Side-chain swaps in a minibinder against a PTS EIIB domain

The target was a PTS EIIB type-3 domain-containing protein from Lactobacillaceae.

Target sequence: MKTIMLACAGGMSSSLLVTRMKKAMVKRNLEFNIFATGADVIPDEYRKTHPEVILIGPQVSYMLAKVKPEVDVPIAVIDSKSYGLMDGEKVLDQALAMM

Starting minibinder sequence: GLRRIKRLVERALELILEIAELISRGLGRTRRFDEDVAELRRVAGEIVRRLPELTPDDEHPEGDDLATSKEDLRDFADDLEWFAEVFEEEVRRQ

Structure prediction before any mutation:
């Protein structure tokens, strides 16, 4: 099963977004492991979980440049509008387009 | 205590979804939107104000992704302010 990892500043809002992405995934009959982790542990979680893609929360977008050299999978910042509006469909679209 | 803070967190998450729905329906220029964004900001302030009520026992790891530390809850309150600004900016663009 392929993994989508989100990396955000706080766990509570990202947990809500992950829930919305999982609803979209089930509706589309897709199977992914989707989870969120803290922005400060991205390299450790990457090595532990082997995600196919990494999405960085817009509140910690500065982490992209720091983390990109440490991973060999696609990594990008989540669209701020999609995150703010909790649009699980569009964030899932973004993740899938990066694969 | 922790129970009150958890209720505030749950209320904030509900408000985020309610406000996002108002915006999606083109209802961002309404009294309801203004009230909900103001309430979101009040909830953020209330979480911060109640942080001293947490005891060491309250800061347990949990499997439901609710923050259990004062630092996590303060970060969440900061996120709520970020959400409020994103919502207001989106309505202004519309």
């Amino acid at each position: 099963m392929k993994t989508i990892m989100l990396a955000c500043a706080g766990g509570m809002s990202s947990s809500l977004l992950v829930t919305r992405m999982k609803k979209a995934m089930v509706k589309r009959n897709l199977e992914f492991n989707i989870f969120a982790t803290g922005a400060d542990v991205i390299p450790d979680e990457y090595r532990k979980t082997h995600p196919e893609v990494i999405l960085i929360g817009p509140q910690v977008s500065y982490m992209l440049a720091k983390v990109k050299p440490e991973v060999d999978v696609p990594i990008a910042v989540i669209d701020s509008k999609s995150y703010g509006l909790m649009d699980g469909e569009k964030v899932l679209d973004q993740a899938l387009a990066m694969m | 205590g922790l129970r009150r803070i958890k209720r505030l967190v749950e209320r904030a998450l509900e408000l985020i979804l309610e406000i996002a729905e108002l915006i999606s329906r083109g209802l961002g220029r309404t009294r309801r939107f203004d009230e909900d964004v103001a309430e979101l900001r009040r909830v953020a302030g209330e979480i911060v104000r109640r942080l001293p009520e947490l005891t060491p026992d309250d800061e347990h790891p949990e499997g439901d992704d609710l923050a259990t530390s004062k630092e996590d809850l303060r970060d969440f309150a900061d996120d709520l302010e970020w959400f409020a600004e994103v919502f207001e900016e989106e309505v202004r663009r519309q």

All structures and binding outcomes described here were predicted by computation, and none was measured in an experiment.

The first trial made the swap D72R in the binder's third helix, where the aspartate only grazed the target's M12. Relative to the starting design, D72R seemed in the model to favor complex formation. The arginine also just grazed M12, and the binder's L66 lost its packing against that residue, so the contacts did not explain the gain. D72R was carried forward.

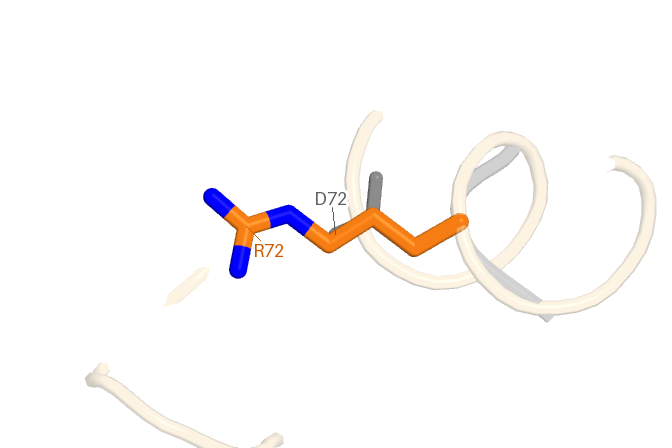
D72R, with the old side chain gray and the new one orange; target residues, blue in the close-ups, were too distant to be drawn here. Throughout, dashed lines are the polar contacts of just the one model drawn; only those that persist from model to model count as bonds in the text.

The second trial, L17E, replaced a first-helix leucine that rested against the target's L16 and M86. Following this swap, the complex showed severely impaired predicted binding compared with the best design so far. No reliable bound arrangement emerged. Placing a charge against two nonpolar side chains may have cost more than this version of the interface could absorb, and the leucine stayed.

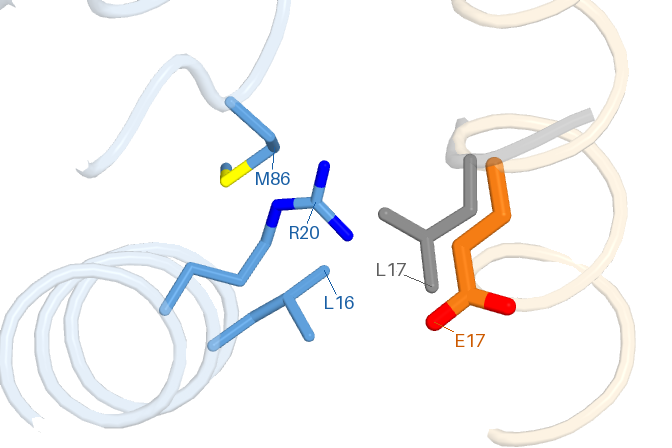
L17E laid onto the earlier design's pose, with target residues L16, R20 and M86.

The third trial, F83V, changed a third-helix phenylalanine that lay against the target's S13, Y83, G84 and M86. As modeled, the swap appeared to impair binding greatly, and the binder could not be placed with confidence. Valine was probably too short to span the surface that the ring had covered. The swap was dropped.

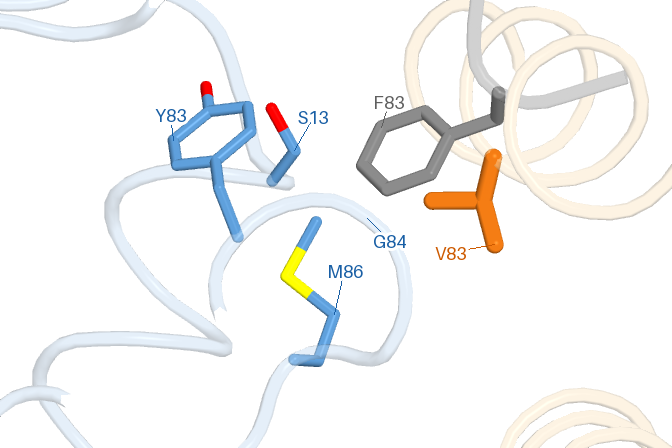
F83V, with target residues S13, Y83, G84 and M86.

The fourth trial, F83T, put a small polar side chain in place of the same ring. Per the model, it probably lowered affinity sharply, again leaving no dependable pose. Threonine has much the same size and branching as valine, so it likely left the same gap, for which its hydroxyl did not compensate. The binder kept F83.

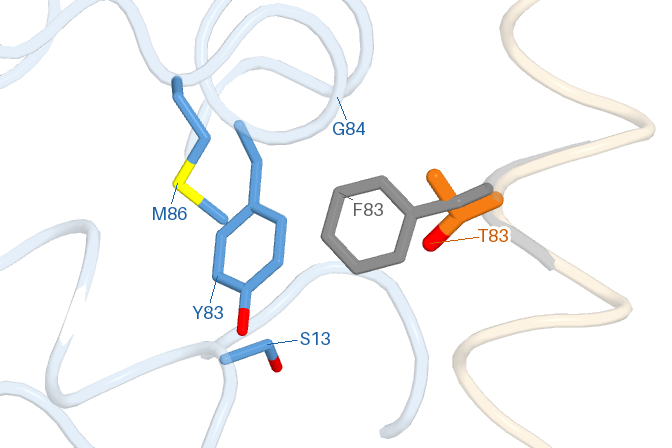
F83T laid onto the earlier design's pose, with target residues S13, Y83, G84 and M86.

The fifth trial, F83H, offered that patch of the target a smaller, more polar ring. For predicted binding, F83H was detrimental, though less so than valine or threonine, and it was set aside. The histidine still met the target's Y83, G84 and M86 and hydrogen-bonded to the G84 backbone, but no longer reached S13. Although the binder's D79 and V86 gained contacts, its L17 lost the target's M86, and its A20 and I23 lost the target's L85. The series suggested that a flat ring preserved the pose and that the larger, nonpolar one fitted better.

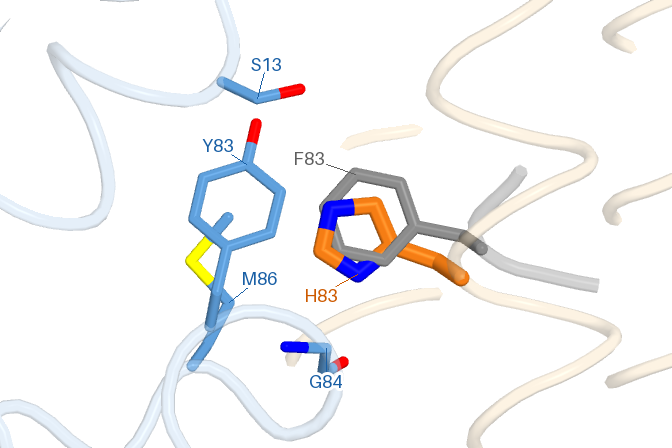
F83H, with target residues S13, Y83, G84 and M86.

The sixth trial, I23R, altered a first-helix isoleucine that leaned on the target's L85. The bottom line on I23R was much poorer predicted binding. With no trustworthy pose to inspect, a plausible reason was that a long, charged side chain made an awkward partner for leucine. The isoleucine was retained.

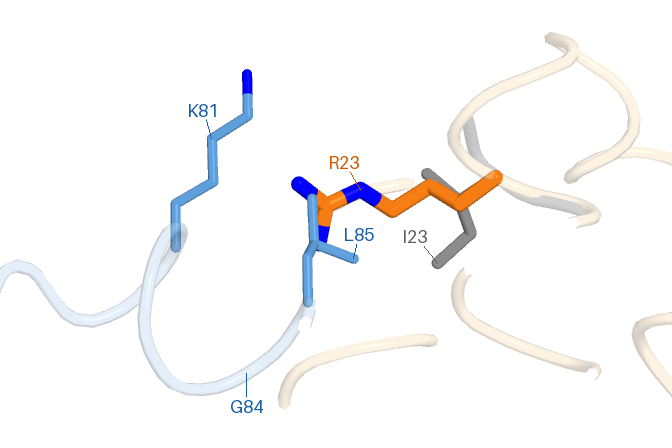
I23R laid onto the earlier design's pose, with target residues K81, G84 and L85.

The seventh trial, L17S, returned to the binder leucine beside the target's L16 and M86. Relative to the best design so far, L17S seemed to strongly disfavor complex formation in the model, and the binder's placement became uncertain. Serine presumably offered too little nonpolar surface to replace leucine, and it was not kept.

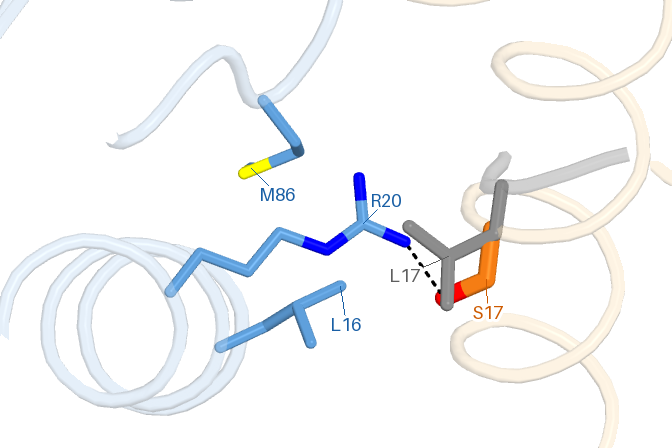
L17S, with target residues L16, R20 and M86.

The eighth trial, L17I, set an isomer of leucine against the same target residues. Following the swap, the complex showed greatly impaired computed binding and no convincing pose, so leucine remained. Nonpolar character alone was evidently insufficient. Isoleucine branches closer to the backbone, and that shape may have fitted the site or the helix poorly.

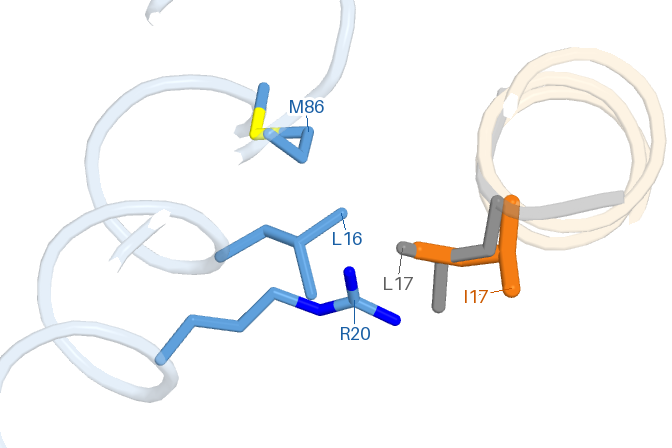
L17I, with target residues L16, R20 and M86.

The ninth trial, D79K, reversed the charge of a third-helix aspartate that hydrogen-bonded to the target's S13 and Q59. The modeled swap appeared to impair binding severely, and no credible complex formed. Lysine is longer and its side chain cannot accept hydrogen bonds, so it probably could not stand in for the carboxylate. The swap was discarded.

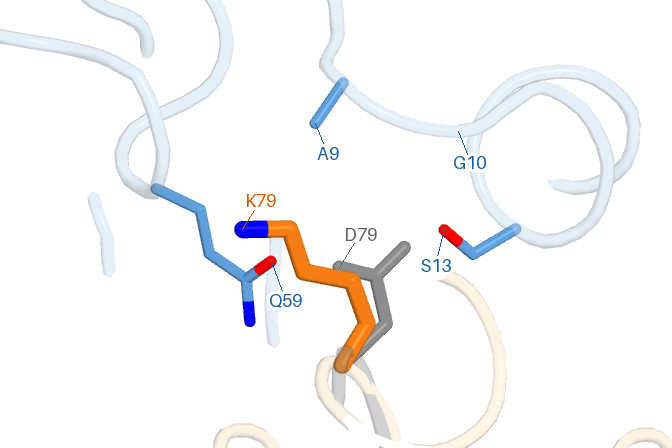
D79K laid onto the earlier design's pose, with target residues A9, G10, S13 and Q59.

The tenth trial, E71R, reversed the charge of a third-helix glutamate that had no lasting contact with the target. Per the model, E71R probably boosted affinity. The arginine came just within reach of the target's D40, while the binder's W82 gained packing against the target's S80 and the binder's D79 lost its hydrogen bond to the target's S13. Turning repulsion into attraction near D40 was a likely reason for the gain. E71R joined D72R in the best design so far.

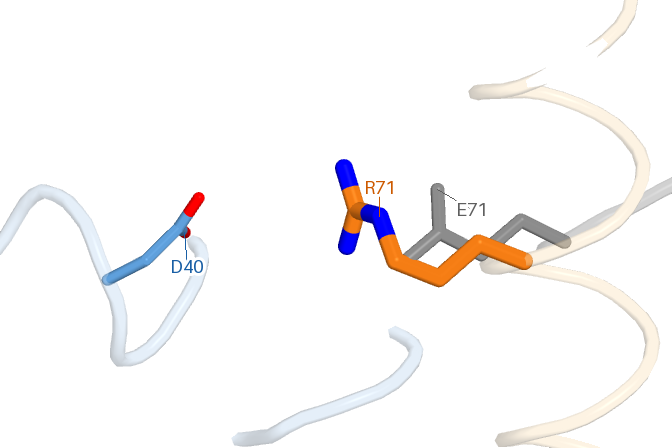
E71R, with target residue D40.

The eleventh trial, R72Q, took the charge off the neighboring binder arginine, which brushed the target's G10 and M12. For binding, R72Q was predicted to be detrimental. Glutamine brushed only M12, and the binder's I16 lost contact with the target's M86, although the binder's L17 and D79 picked up the target's R20 and S13, respectively. Arginine had now outranked both aspartate and glutamine, perhaps through its charge or reach, but such faint contacts could not settle why. It was kept.

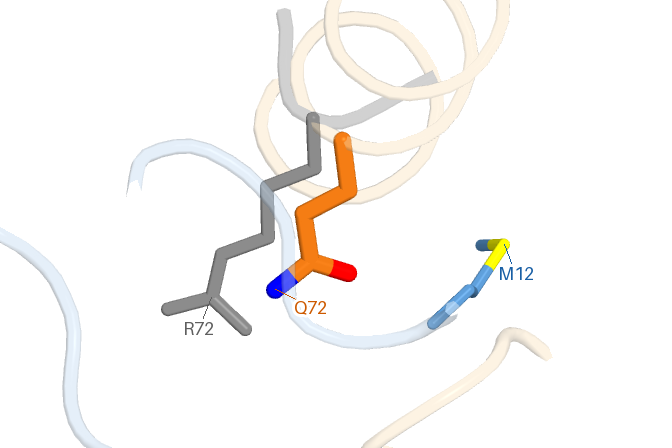
R72Q, with target residue M12.

The twelfth trial, I23F, put an aromatic ring where the binder's isoleucine met the target's L85. The verdict on I23F was poorer predicted binding, and it was dropped. Phenylalanine still lay against L85, and the binder's L17 added a contact with the target's R20, so the contacts gave no clear cause. Taken with I23R, the result hinted that this position preferred a compact nonpolar side chain.

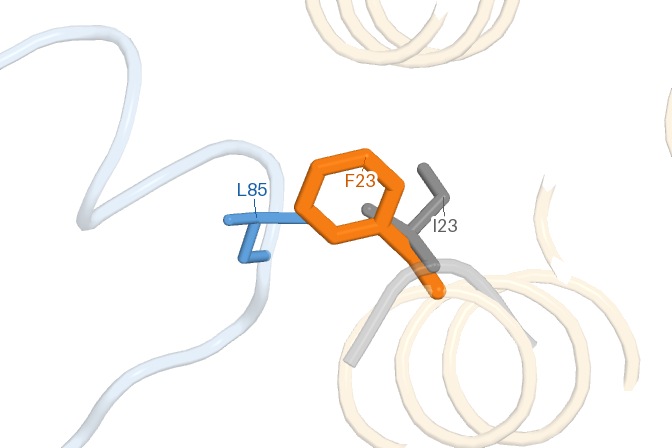
I23F, with target residue L85.

The thirteenth trial, V86F, put an aromatic ring in place of a third-helix valine that only skimmed the target's S80 and G84. Relative to the best design so far, V86F seemed in the model to favor complex formation. The ring settled against the target's K81, G84 and L85, probably covering surface that valine was too short to reach. This apparently outweighed the loss of packing by the binder's W82 and F87 against the target's S80 and L85, respectively. V86F was carried forward with both arginines.

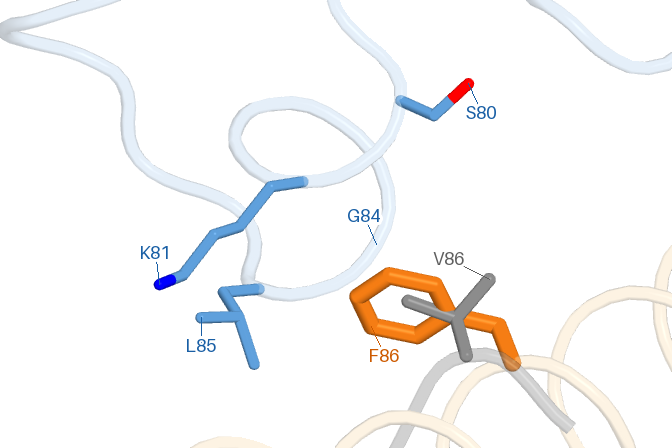
V86F, with target residues S80, K81, G84 and L85.

The fourteenth trial, F87Y, added a hydroxyl to the next ring along the binder's third helix, which lightly touched the target's G84. Following F87Y, the complex showed essentially unchanged predicted binding. The tyrosine lay against G84 and hydrogen-bonded to its backbone, but that bond may only have repaid the cost of taking the polar groups out of water. The binder kept F87.

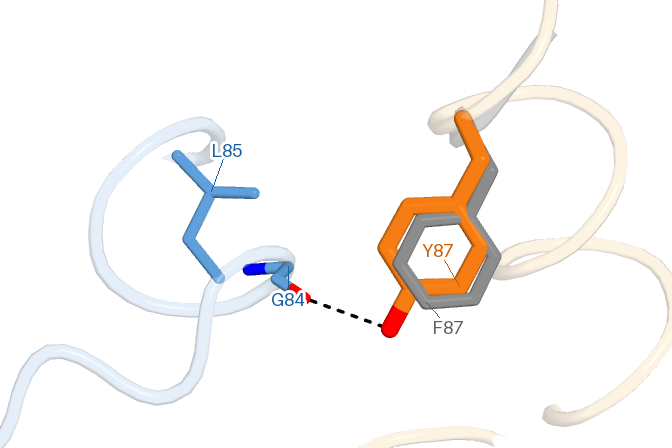
F87Y, with target residues G84 and L85.

The fifteenth trial, E35R, reversed the charge of a second-helix glutamate with no persistent target contact. As modeled, it appeared to leave binding about the same. The arginine found no steady partner either, which suggested that extra positive charge did little away from the interface. It was not adopted.

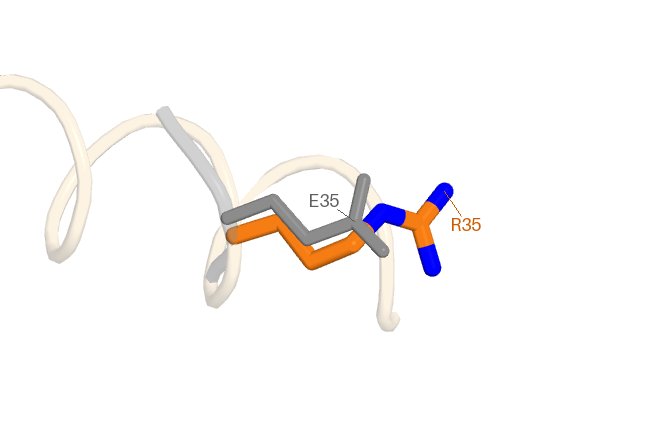
E35R, with no target residue near enough to be drawn.

The sixteenth trial applied L17E to the design that now also carried E71R/V86F, in which the leucine still rested against the target's L16 and M86. Per the model, L17E probably did not alter affinity much. The glutamate kept the contact with L16, gave up M86 and formed a salt bridge with the target's R20, while the binder's F76 gained contact with the target's S13. The same swap had been very damaging earlier. Perhaps the intervening swaps held the pose well enough for a salt bridge to offset the lost packing. With nothing gained, leucine stayed.

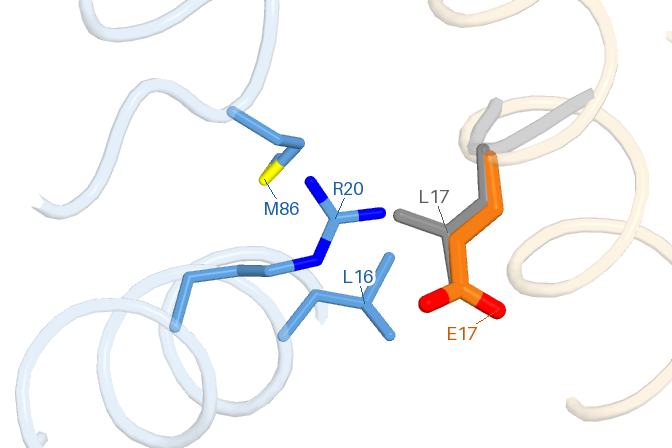
L17E, with target residues L16, R20 and M86.

The seventeenth trial, F86D, put a short acidic side chain in place of the binder ring that covered the target's K81, G84 and L85. For predicted binding, F86D was highly detrimental. The binder moved to a different pose, in which the aspartate only grazed the target's A9, V60 and Y62. As the comparison with valine had suggested, this site probably needed a broad nonpolar surface, despite the nearby lysine. The swap was rejected.

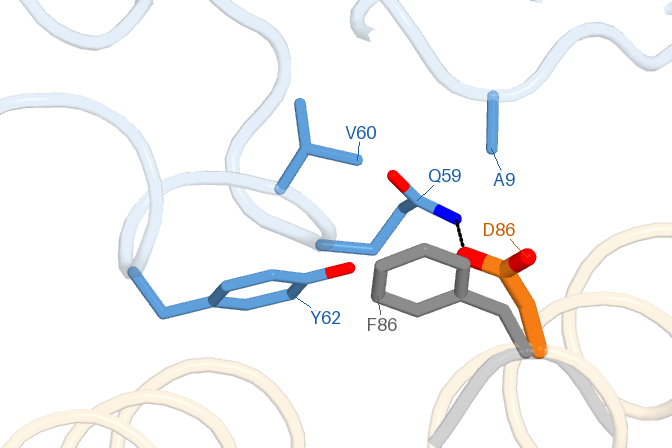
F86D, with the old binder laid onto the new pose and target residues A9, Q59, V60 and Y62.

The best design overall carried E71R/D72R/V86F. Its predicted binding ranked far above that of the starting design, and its interface was modeled with confidence.

Final minibinder sequence: GLRRIKRLVERALELILEIAELISRGLGRTRRFDEDVAELRRVAGEIVRRLPELTPDDEHPEGDDLATSKRRLRDFADDLEWFAEFFEEEVRRQ

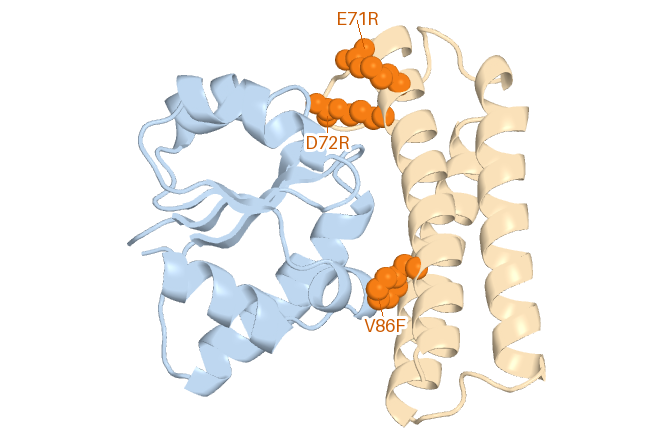
The whole final complex, with the target pale blue, the binder pale orange and the side chains that differ from the start as orange spheres.

Taken together, the predictions favored a binder whose third helix laid aromatic rings over the target's K81 to M86 stretch. Phenylalanine was the best residue tried at binder positions 83 and 86, beside W82, which covered the target's P58, Q59, Y83 and G84. From the first helix, they favored leucine at 17 against the target's L16 and M86, and isoleucine at 23 against its L85. The binder's L13, I16 and A20 extended that nonpolar face, and its V9, L73 and F76 gathered around the target's M12, though neither these nor W82 were varied.

Among polar residues, the predictions favored aspartate at binder position 79, facing the target's S13 and Q59, and arginine at 71, which formed a salt bridge with the target's D40 in the final model. Arginine was also preferred at 72, for less clear reasons, and the binder's E90, never varied, paired with the target's K81. The predictions disfavored small or polar side chains at binder positions 83 and 86, lysine at 79, arginine or phenylalanine at 23, and serine or isoleucine at 17. Glutamate at 17 was tolerated only after the design had improved elsewhere, so a swap's predicted effect could depend on the rest of the binder.